# Recognition of an acylphosphatase by a nanobody

The target is an acylphosphatase from Methylocystaceae, a small enzyme of a family that hydrolyzes acyl phosphates. The site spans two helices and their neighboring loops, and the binder is a nanobody (VHH).

Target sequence: MRRKALRIIVSGRVQGVGFRAFLAHAAARLELSGFARNRGQDEVETLVAGEATALEDFARLARHGPPGARVESYREEEASAAEAGEAGFVVAPSV

Starting nanobody: QVQLQESGGGVVGPGGSLRLACAFSGRTSSISFVAWFRQTPGEERDFVAAISMSGGDTSYGDFVEGRFTITRDNAKNTVNLQMNFLKPEDTADYYCAALLDLGGGRYRFYWGQGTQVTVSS

Computed backbone of the complex, before any changes:
Amino acid sequence: MRRKALRIIVSGRVQGVGFRAFLAHAAARLELSGFARNRGQDEVETLVAGEATALEDFARLARHGPPGARVESYREEEASAAEAGEAGFVVAPSV
Amino acid sequence: QVQLQESGGGVVGPGGSLRLACAFSGRTSSISFVAWFRQTPGEERDFVAAISMSGGDTSYGDFVEGRFTITRDNAKNTVNLQMNFLKPEDTADYYCAALLDLGGGRYRFYWGQGTQVTVSS
Repeated sequence: MRRKALRIIVSGRVQGVGFRAFLAHAAARLELSGFARNRGQDEVETLVAGEATALEDFARLARHGPPGARVESYREEEASAAEAGEAGFVVAPSV
Repeated sequence: QVQLQESGGGVVGPGGSLRLACAFSGRTSSISFVAWFRQTPGEERDFVAAISMSGGDTSYGDFVEGRFTITRDNAKNTVNLQMNFLKPEDTADYYCAALLDLGGGRYRFYWGQGTQVTVSS
């Protein structure tokens, strides 16, 4: 099976609502590597790599977010697995 | 099919401590992630803390600044929030929420009823 990667950016009420913790939990359960971080005042960026079906499940979770979140826009793009790092999922510094 | 009940709220002076508990009943083996939120009147719920039930990893909202600790007790089906050095701005209704893994890539959050924390002088 081939390892794929996605970059996802969500905006709306997505900071201060536990979004990065929610994504880290999801990534661990789905055996995905990568990161999540805040961007600016109203975005969360996440990049994940792993099995294609796990990426689909992760994306579905990211579209909805945790219960306190309100995702107003969602975009995803293909990414290289190298951008996700080698192992594990981290909450990265804000940018 | 899962029920959550918060307890431990109350009134305390500035600098005081409280210990909140979120007790689960029902099909608790499906709970994968538990979080605490807080809400003041007229505002949206803010993230306080979360813990993964399988690995025990924790996360905290920035305003916590090391003052709160989330822990789990799987034998008692509870998640606890130890709150120290409380400030008036911590006054809120505190809610726990549990993420259930429903299988087939589907998840659902369940909420408790909330417990009031009041920090007053």

All structures and effects on binding described here are computed, and none has been tested experimentally. Numbering is sequential along each chain and follows no antibody scheme.

In the starting model, nanobody framework residues Glu44 to Phe47 meet the target loops around Arg13, Gly16 and Arg70. The binding loops CDR1 and CDR2 approach target His25, while CDR3 reaches target Phe22, Arg29, Leu61 and Pro67. All mutations are in the nanobody.

## 1. Tyr107Trp

Tyr107, in CDR3, rests against target Leu61. Its replacement by tryptophan is computed to be strongly favorable, and the mutation is carried forward. Trp107 has the same partner. The larger ring may cover this nonpolar surface better, but the contacts alone do not explain so large a gain.

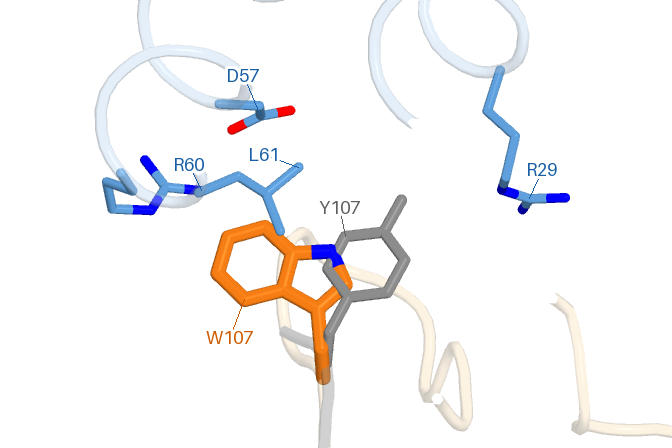
Tyr107Trp, with the old side chain gray, the new one orange, and target Arg29, Asp57, Arg60 and Leu61 blue. Here and below, any dashes link polar atoms that lie close in one sampled model; the discussion ignores those that don't recur across predictions.

## 2. Leu99Met + Asp101Tyr

In CDR3, Leu99 grazes target Phe22 and His25, and Asp101 forms a salt bridge with target Arg29. The pair of mutations is computed to be favorable, and both are kept.

The pose shifts. Met99 settles against target Phe22, while Tyr101 lies along target Arg29 and Leu30 and hydrogen-bonds to target Asp57. Broader packing plausibly outweighs the lost salt bridge, although neither mutation can be credited alone.

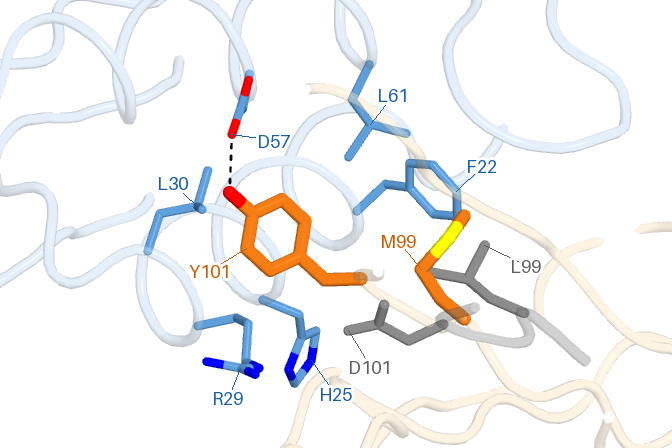
Leu99Met and Asp101Tyr beside target Phe22, Arg29, Leu30 and Asp57.

## 3. Phe33Gly + Ser52His + Trp107Asn

Phe33 in CDR1 contacts target Phe22 and His25, and Ser52 in CDR2 hydrogen-bonds to that histidine. Trp107 now covers target Ala26, Leu30 and Leu61 and hydrogen-bonds to the backbone of target Asp57. Against the best design so far, this mutant is computed to be unfavorable and is dropped.

In a shifted pose, His52 meets target Ala24 and His25, and Asn107 meets target Phe22 and Leu61, but Gly33 makes almost no contact. Removing two aromatic side chains probably costs nonpolar burial.

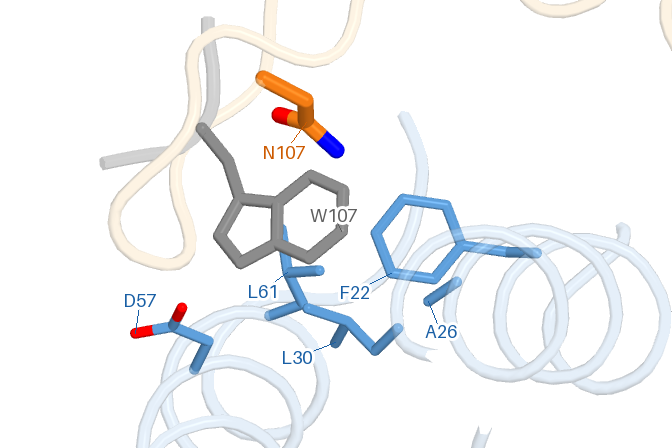
Trp107Asn among target Phe22, Ala26, Leu30, Asp57 and Leu61.

## 4. Ser32Ala + Phe33Leu + Trp107Arg

Ser32 in CDR1 touches target Arg29, Phe33 contacts target Phe22 and His25, and Trp107 spans the two target helices. The combination is computed to be strongly unfavorable.

The nanobody moves, and its Ser59 loses a hydrogen bond to target His25. Leu33 retains only the histidine contact. Arg107 hydrogen-bonds to the backbone of target Gly65 but lies against target Phe22 and Leu61, probably poor surroundings for a charge.

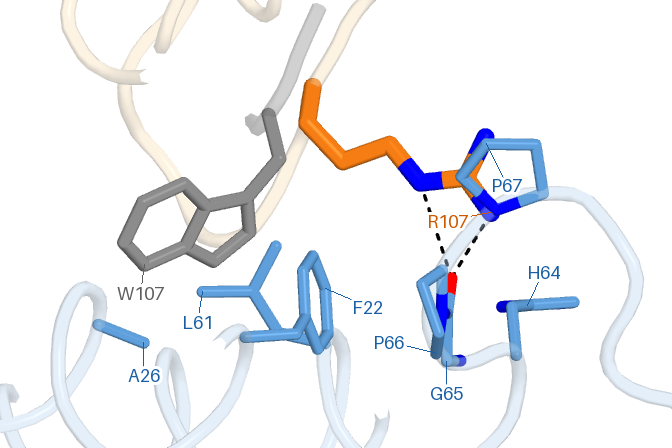
Trp107Arg near target Phe22, Leu61, His64, Gly65 and Pro67.

## 5. Ser30Gly + Met99Leu + Trp107Tyr

Ser30 in CDR1 has no lasting target contact, Met99 lies on target Phe22, and Trp107 covers target Ala26, Leu30 and Leu61. The effect is computed to be strongly unfavorable, and no reliable pose emerges. Two of the mutations restore starting residues, which may undo the earlier gains, although the flexible glycine could also contribute.

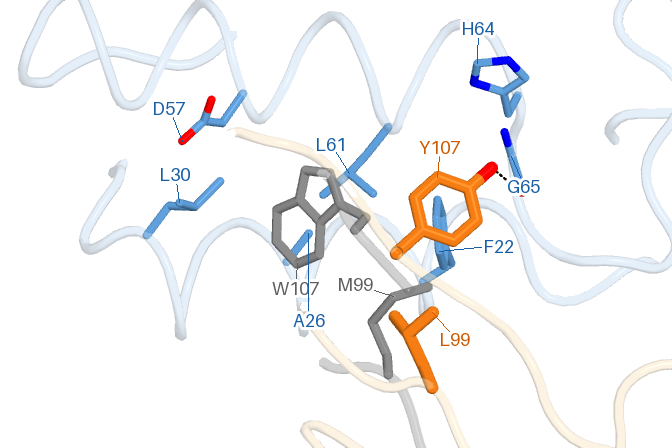
Met99Leu and Trp107Tyr with target Phe22, Ala26, Leu30 and Leu61.

## 6. Phe33Tyr + Gly104Lys + Phe109Val

Phe33 contacts target Phe22 and His25. In CDR3, Gly104 skims target Asp57 and Arg60, and Phe109 sits against target Phe22 and Pro67. Together the mutations are computed to be favorable, and all three enter the best design so far.

Tyr33 keeps target His25 and Val109 keeps target Pro67, but both leave target Phe22. Lys104 makes a backbone hydrogen bond with target Arg60, and framework Arg45 and Phe47 regain backbone hydrogen bonds to target Arg13 and Gly16. The framework may therefore seat better, though the responsible mutation is not isolated.

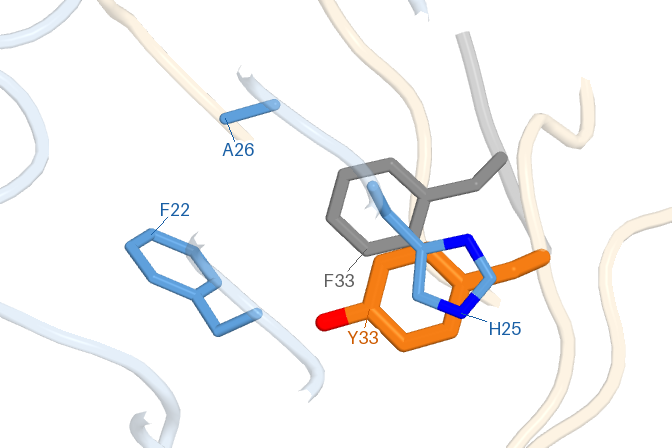
Phe33Tyr beside target Phe22, His25 and Ala26.

## 7. Tyr33Trp

Tyr33 leans on target His25. Enlarging it to tryptophan is computed to be strongly unfavorable, so tyrosine stays. Trp33 reaches target Ala21 and Phe22 as well as His25, and the contacts thus do not explain the loss. The bulkier ring may be difficult to fit without strain.

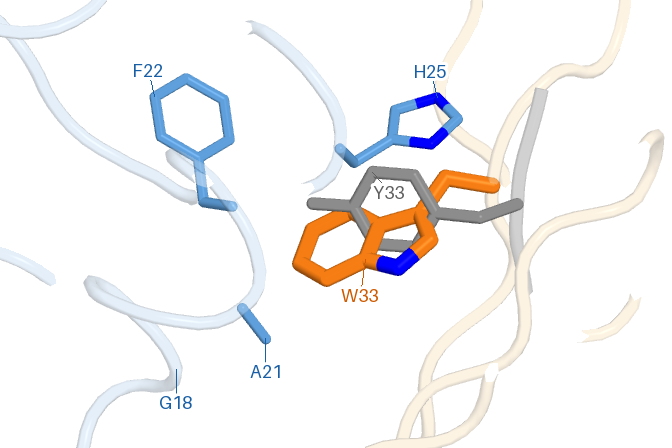
Tyr33Trp with target Gly18, Ala21, Phe22 and His25.

## 8. Tyr33Glu

Here the same tyrosine, with its ring against target His25, gives way to an acidic side chain. The mutation is computed to be strongly unfavorable, and the nanobody cannot be placed with confidence. A flexible carboxylate probably cannot replace the ring's packing, and it is costly to remove from water.

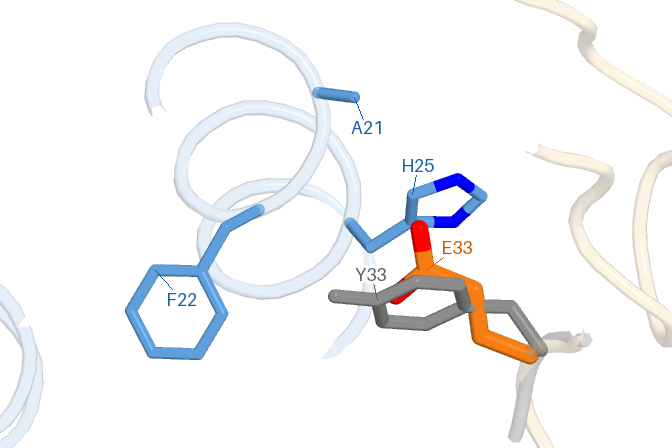
Tyr33Glu laid onto the earlier design's pose, with target Ala21, Phe22 and His25.

## 9. Ser59Lys

Ser59 in CDR2 makes only glancing contact with target Ala21. Lysine here is computed to be strongly unfavorable. It presses against target Ala21 and Val91, so a possible cause is the confinement of a long, charged side chain beside nonpolar residues with no compensating acid.

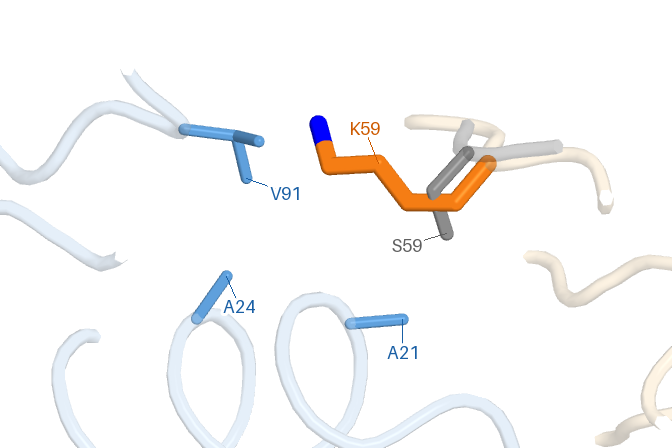
Ser59Lys near target Ala21, Ala24 and Val91.

## 10. Tyr33Phe + Tyr101Gln

Tyr33 contacts target His25, while Tyr101 lies across target Arg29, Leu30 and Leu61. This mutant is computed to be strongly unfavorable and yields no dependable pose. Since earlier designs accommodate Phe33, loss of the ring at 101 is the likelier cause, but the two effects are not separated.

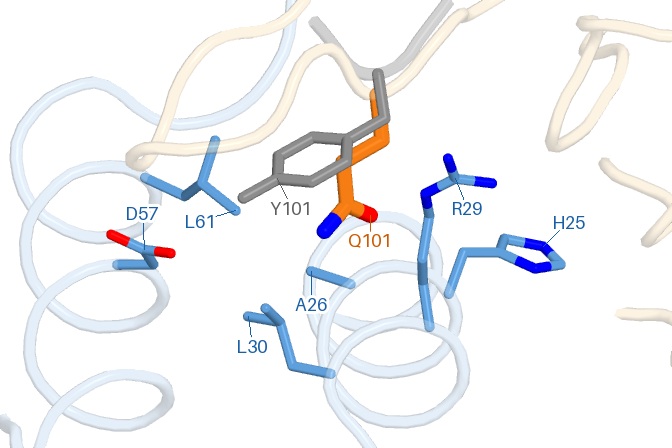
Tyr101Gln among target His25, Ala26, Arg29, Leu30 and Leu61.

## 11. Ser52Arg + Lys104Phe + Gly105Asp

Ser52 now only brushes target His25. Lys104 has its backbone hydrogen bond with target Arg60, and Gly105 lightly touches target Asp57, Arg60 and Leu61. Changing all three is computed to be strongly unfavorable.

Arg52 lies against target His25 and Asp105 against target Arg60 and Leu61. However, the hydrogen bond at 104 disappears, and framework Trp111 leaves target Pro67. The larger side chains may disturb the seating of CDR3.

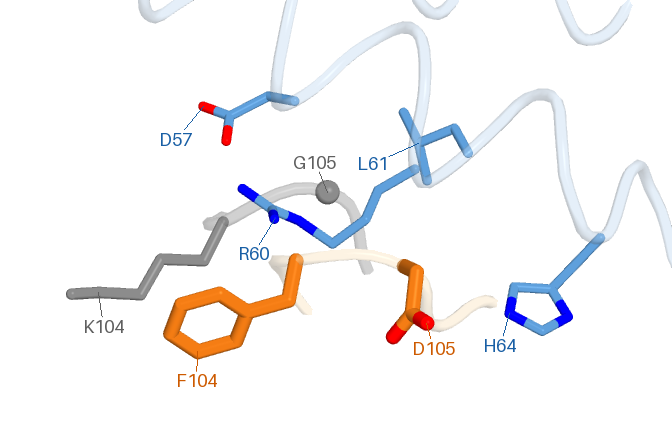
Lys104Phe and Gly105Asp beside target Asp57, Arg60, Leu61 and His64.

## 12. Tyr101Lys + Gly105Pro

Tyr101 covers target Arg29, Leu30 and Leu61, and Gly105 skims the helix bearing target Arg60. The result is computed to be strongly unfavorable.

Lys101 brings a positive charge close to target Arg29. Pro105 makes little contact, and neighboring Lys104 loses its backbone hydrogen bond. Charge repulsion and proline's constraint on the loop are both plausible causes.

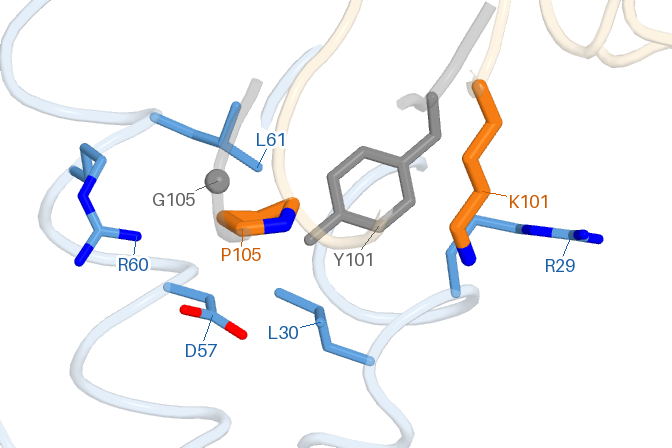
Tyr101Lys and Gly105Pro with target Arg29, Leu30, Arg60 and Leu61.

## 13. Asp57Asn

The nanobody's own Asp57, in CDR2, is just within reach of target His25. Conversion to the amide is computed to be roughly neutral and is not retained. Asn57 is equally peripheral, which suggests that this charge matters little.

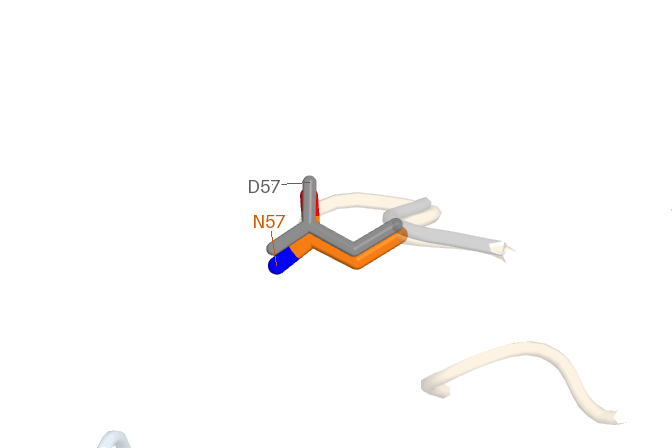
Nanobody Asp57Asn, with no target residue close enough to be drawn.

## 14. Trp107Phe

In the best design so far, Trp107 contacts target Phe22, Ala26 and Leu61. The smaller ring is computed to be favorable and is carried forward.

Phe107 nestles among target Phe22, Leu61, His64 and Pro67. Nanobody Tyr101 also gains packing against target Phe22 and His25, along with a hydrogen bond to the Phe22 backbone. Phenylalanine may leave more room for this neighbor than tryptophan does, while having no hydroxyl to bury as the original tyrosine would.

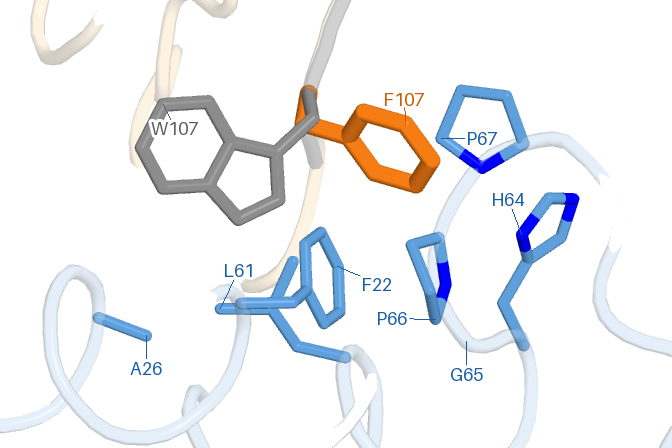
Trp107Phe among target Phe22, Ala26, Leu61, His64 and Pro67.

## 15. Asp57Glu + Tyr101Asp + Arg106Gly

Nanobody Asp57 grazes target His25, and Arg106 in CDR3 grazes target Leu61. Tyr101 is closely engaged with target Phe22, His25, Ala26, Arg29 and Leu61. The triple mutant is computed to be strongly unfavorable.

Asp101 restores the salt bridge to target Arg29 but gives up the ring's other contacts, and nanobody Met99 and Phe107 leave target Pro67. Glu57 and Gly106 have no stable partners. Lost packing is a likely cost, although the other two mutations may share the blame.

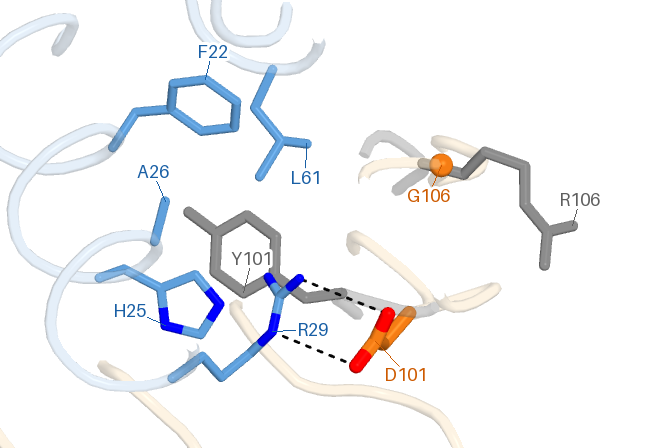
Tyr101Asp and Arg106Gly with target Phe22, His25, Ala26, Arg29 and Leu61.

## 16. Ser32Ala + Met99Gln + Lys104Arg

Ser32 lightly touches target Arg29, and Lys104 now only skims target Asp57 and Arg60, whereas Met99 rests on target Phe22 and Pro67. These mutations are computed to be strongly unfavorable, leaving the pose uncertain. A polar amide facing two nonpolar rings is a plausible cause, but it is not tested alone.

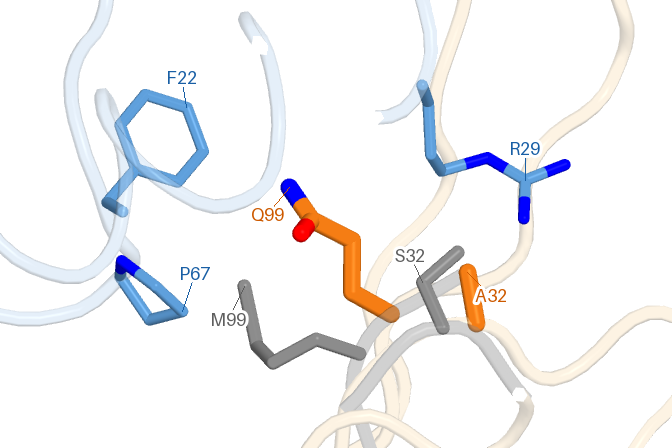
Ser32Ala and Met99Gln near target Phe22, Arg29 and Pro67.

## 17. Arg106Gly

Arg106 has only marginal contact with target Leu61. On its own, the change to glycine is computed to be strongly unfavorable, and arginine stays.

Gly106 makes no persistent contact, but so small a loss does not explain the result. Glycine may loosen the loop that positions nanobody Tyr101 and Phe107. This also shows why the outcome of mutant 15 cannot be assigned to Tyr101Asp alone.

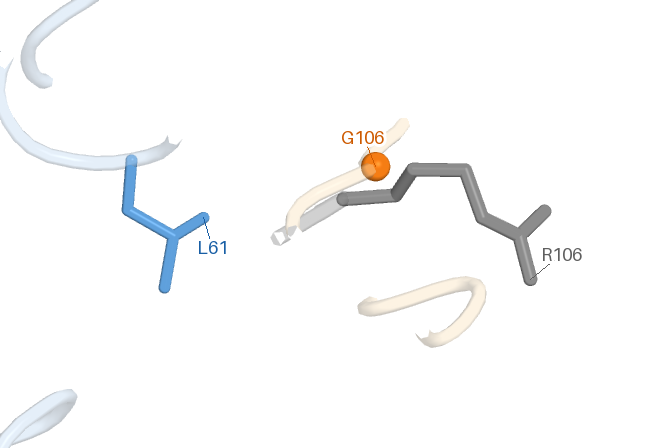
Arg106Gly beside target Leu61.

## The resulting design and what the target prefers

The best design overall is mutant 14, which differs from the start by Phe33Tyr + Leu99Met + Asp101Tyr + Gly104Lys + Tyr107Phe + Phe109Val. This set is computed to be strongly favorable, and its interface is modeled with confidence.

Final nanobody: QVQLQESGGGVVGPGGSLRLACAFSGRTSSISYVAWFRQTPGEERDFVAAISMSGGDTSYGDFVEGRFTITRDNAKNTVNLQMNFLKPEDTADYYCAAMLYLGKGRFRVYWGQGTQVTVSS

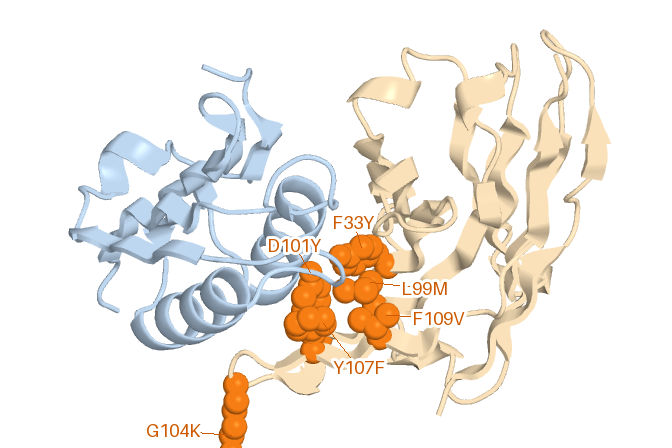
The final complex, with the target pale blue, the nanobody pale orange, and side chains that differ from the start as orange spheres.

The predictions favor a binder that covers target Phe22, Leu61 and Pro67 with nonpolar and aromatic CDR3 side chains. Methionine at 99 supplies flexible packing, tyrosine at 101 combines a broad ring with hydrogen bonding, and phenylalanine is the preferred ring at 107. Nanobody Val109 and Trp111 complete the contact with target Pro67. At position 33, a single aromatic ring suits target His25.

The framework supplies the charge pairing. Its Glu44 and Asp46 meet target Arg13, Glu44 also meets target Arg70, and Asp62 meets target Arg20, while Arg45 and Phe47 add backbone hydrogen bonds. None of these framework residues is mutated, so their importance is inferred from the model alone.

The predictions disfavor tryptophan or glutamate at nanobody position 33, lysine at 59 and glycine at 106. Less directly, the combined mutants argue against charged or amide side chains in place of Met99, Tyr101 and Phe107, and against replacing Gly105. Added contact alone does not improve predicted binding: the side chain should match the surface in size and polarity, and the loop that presents it probably needs to keep its shape.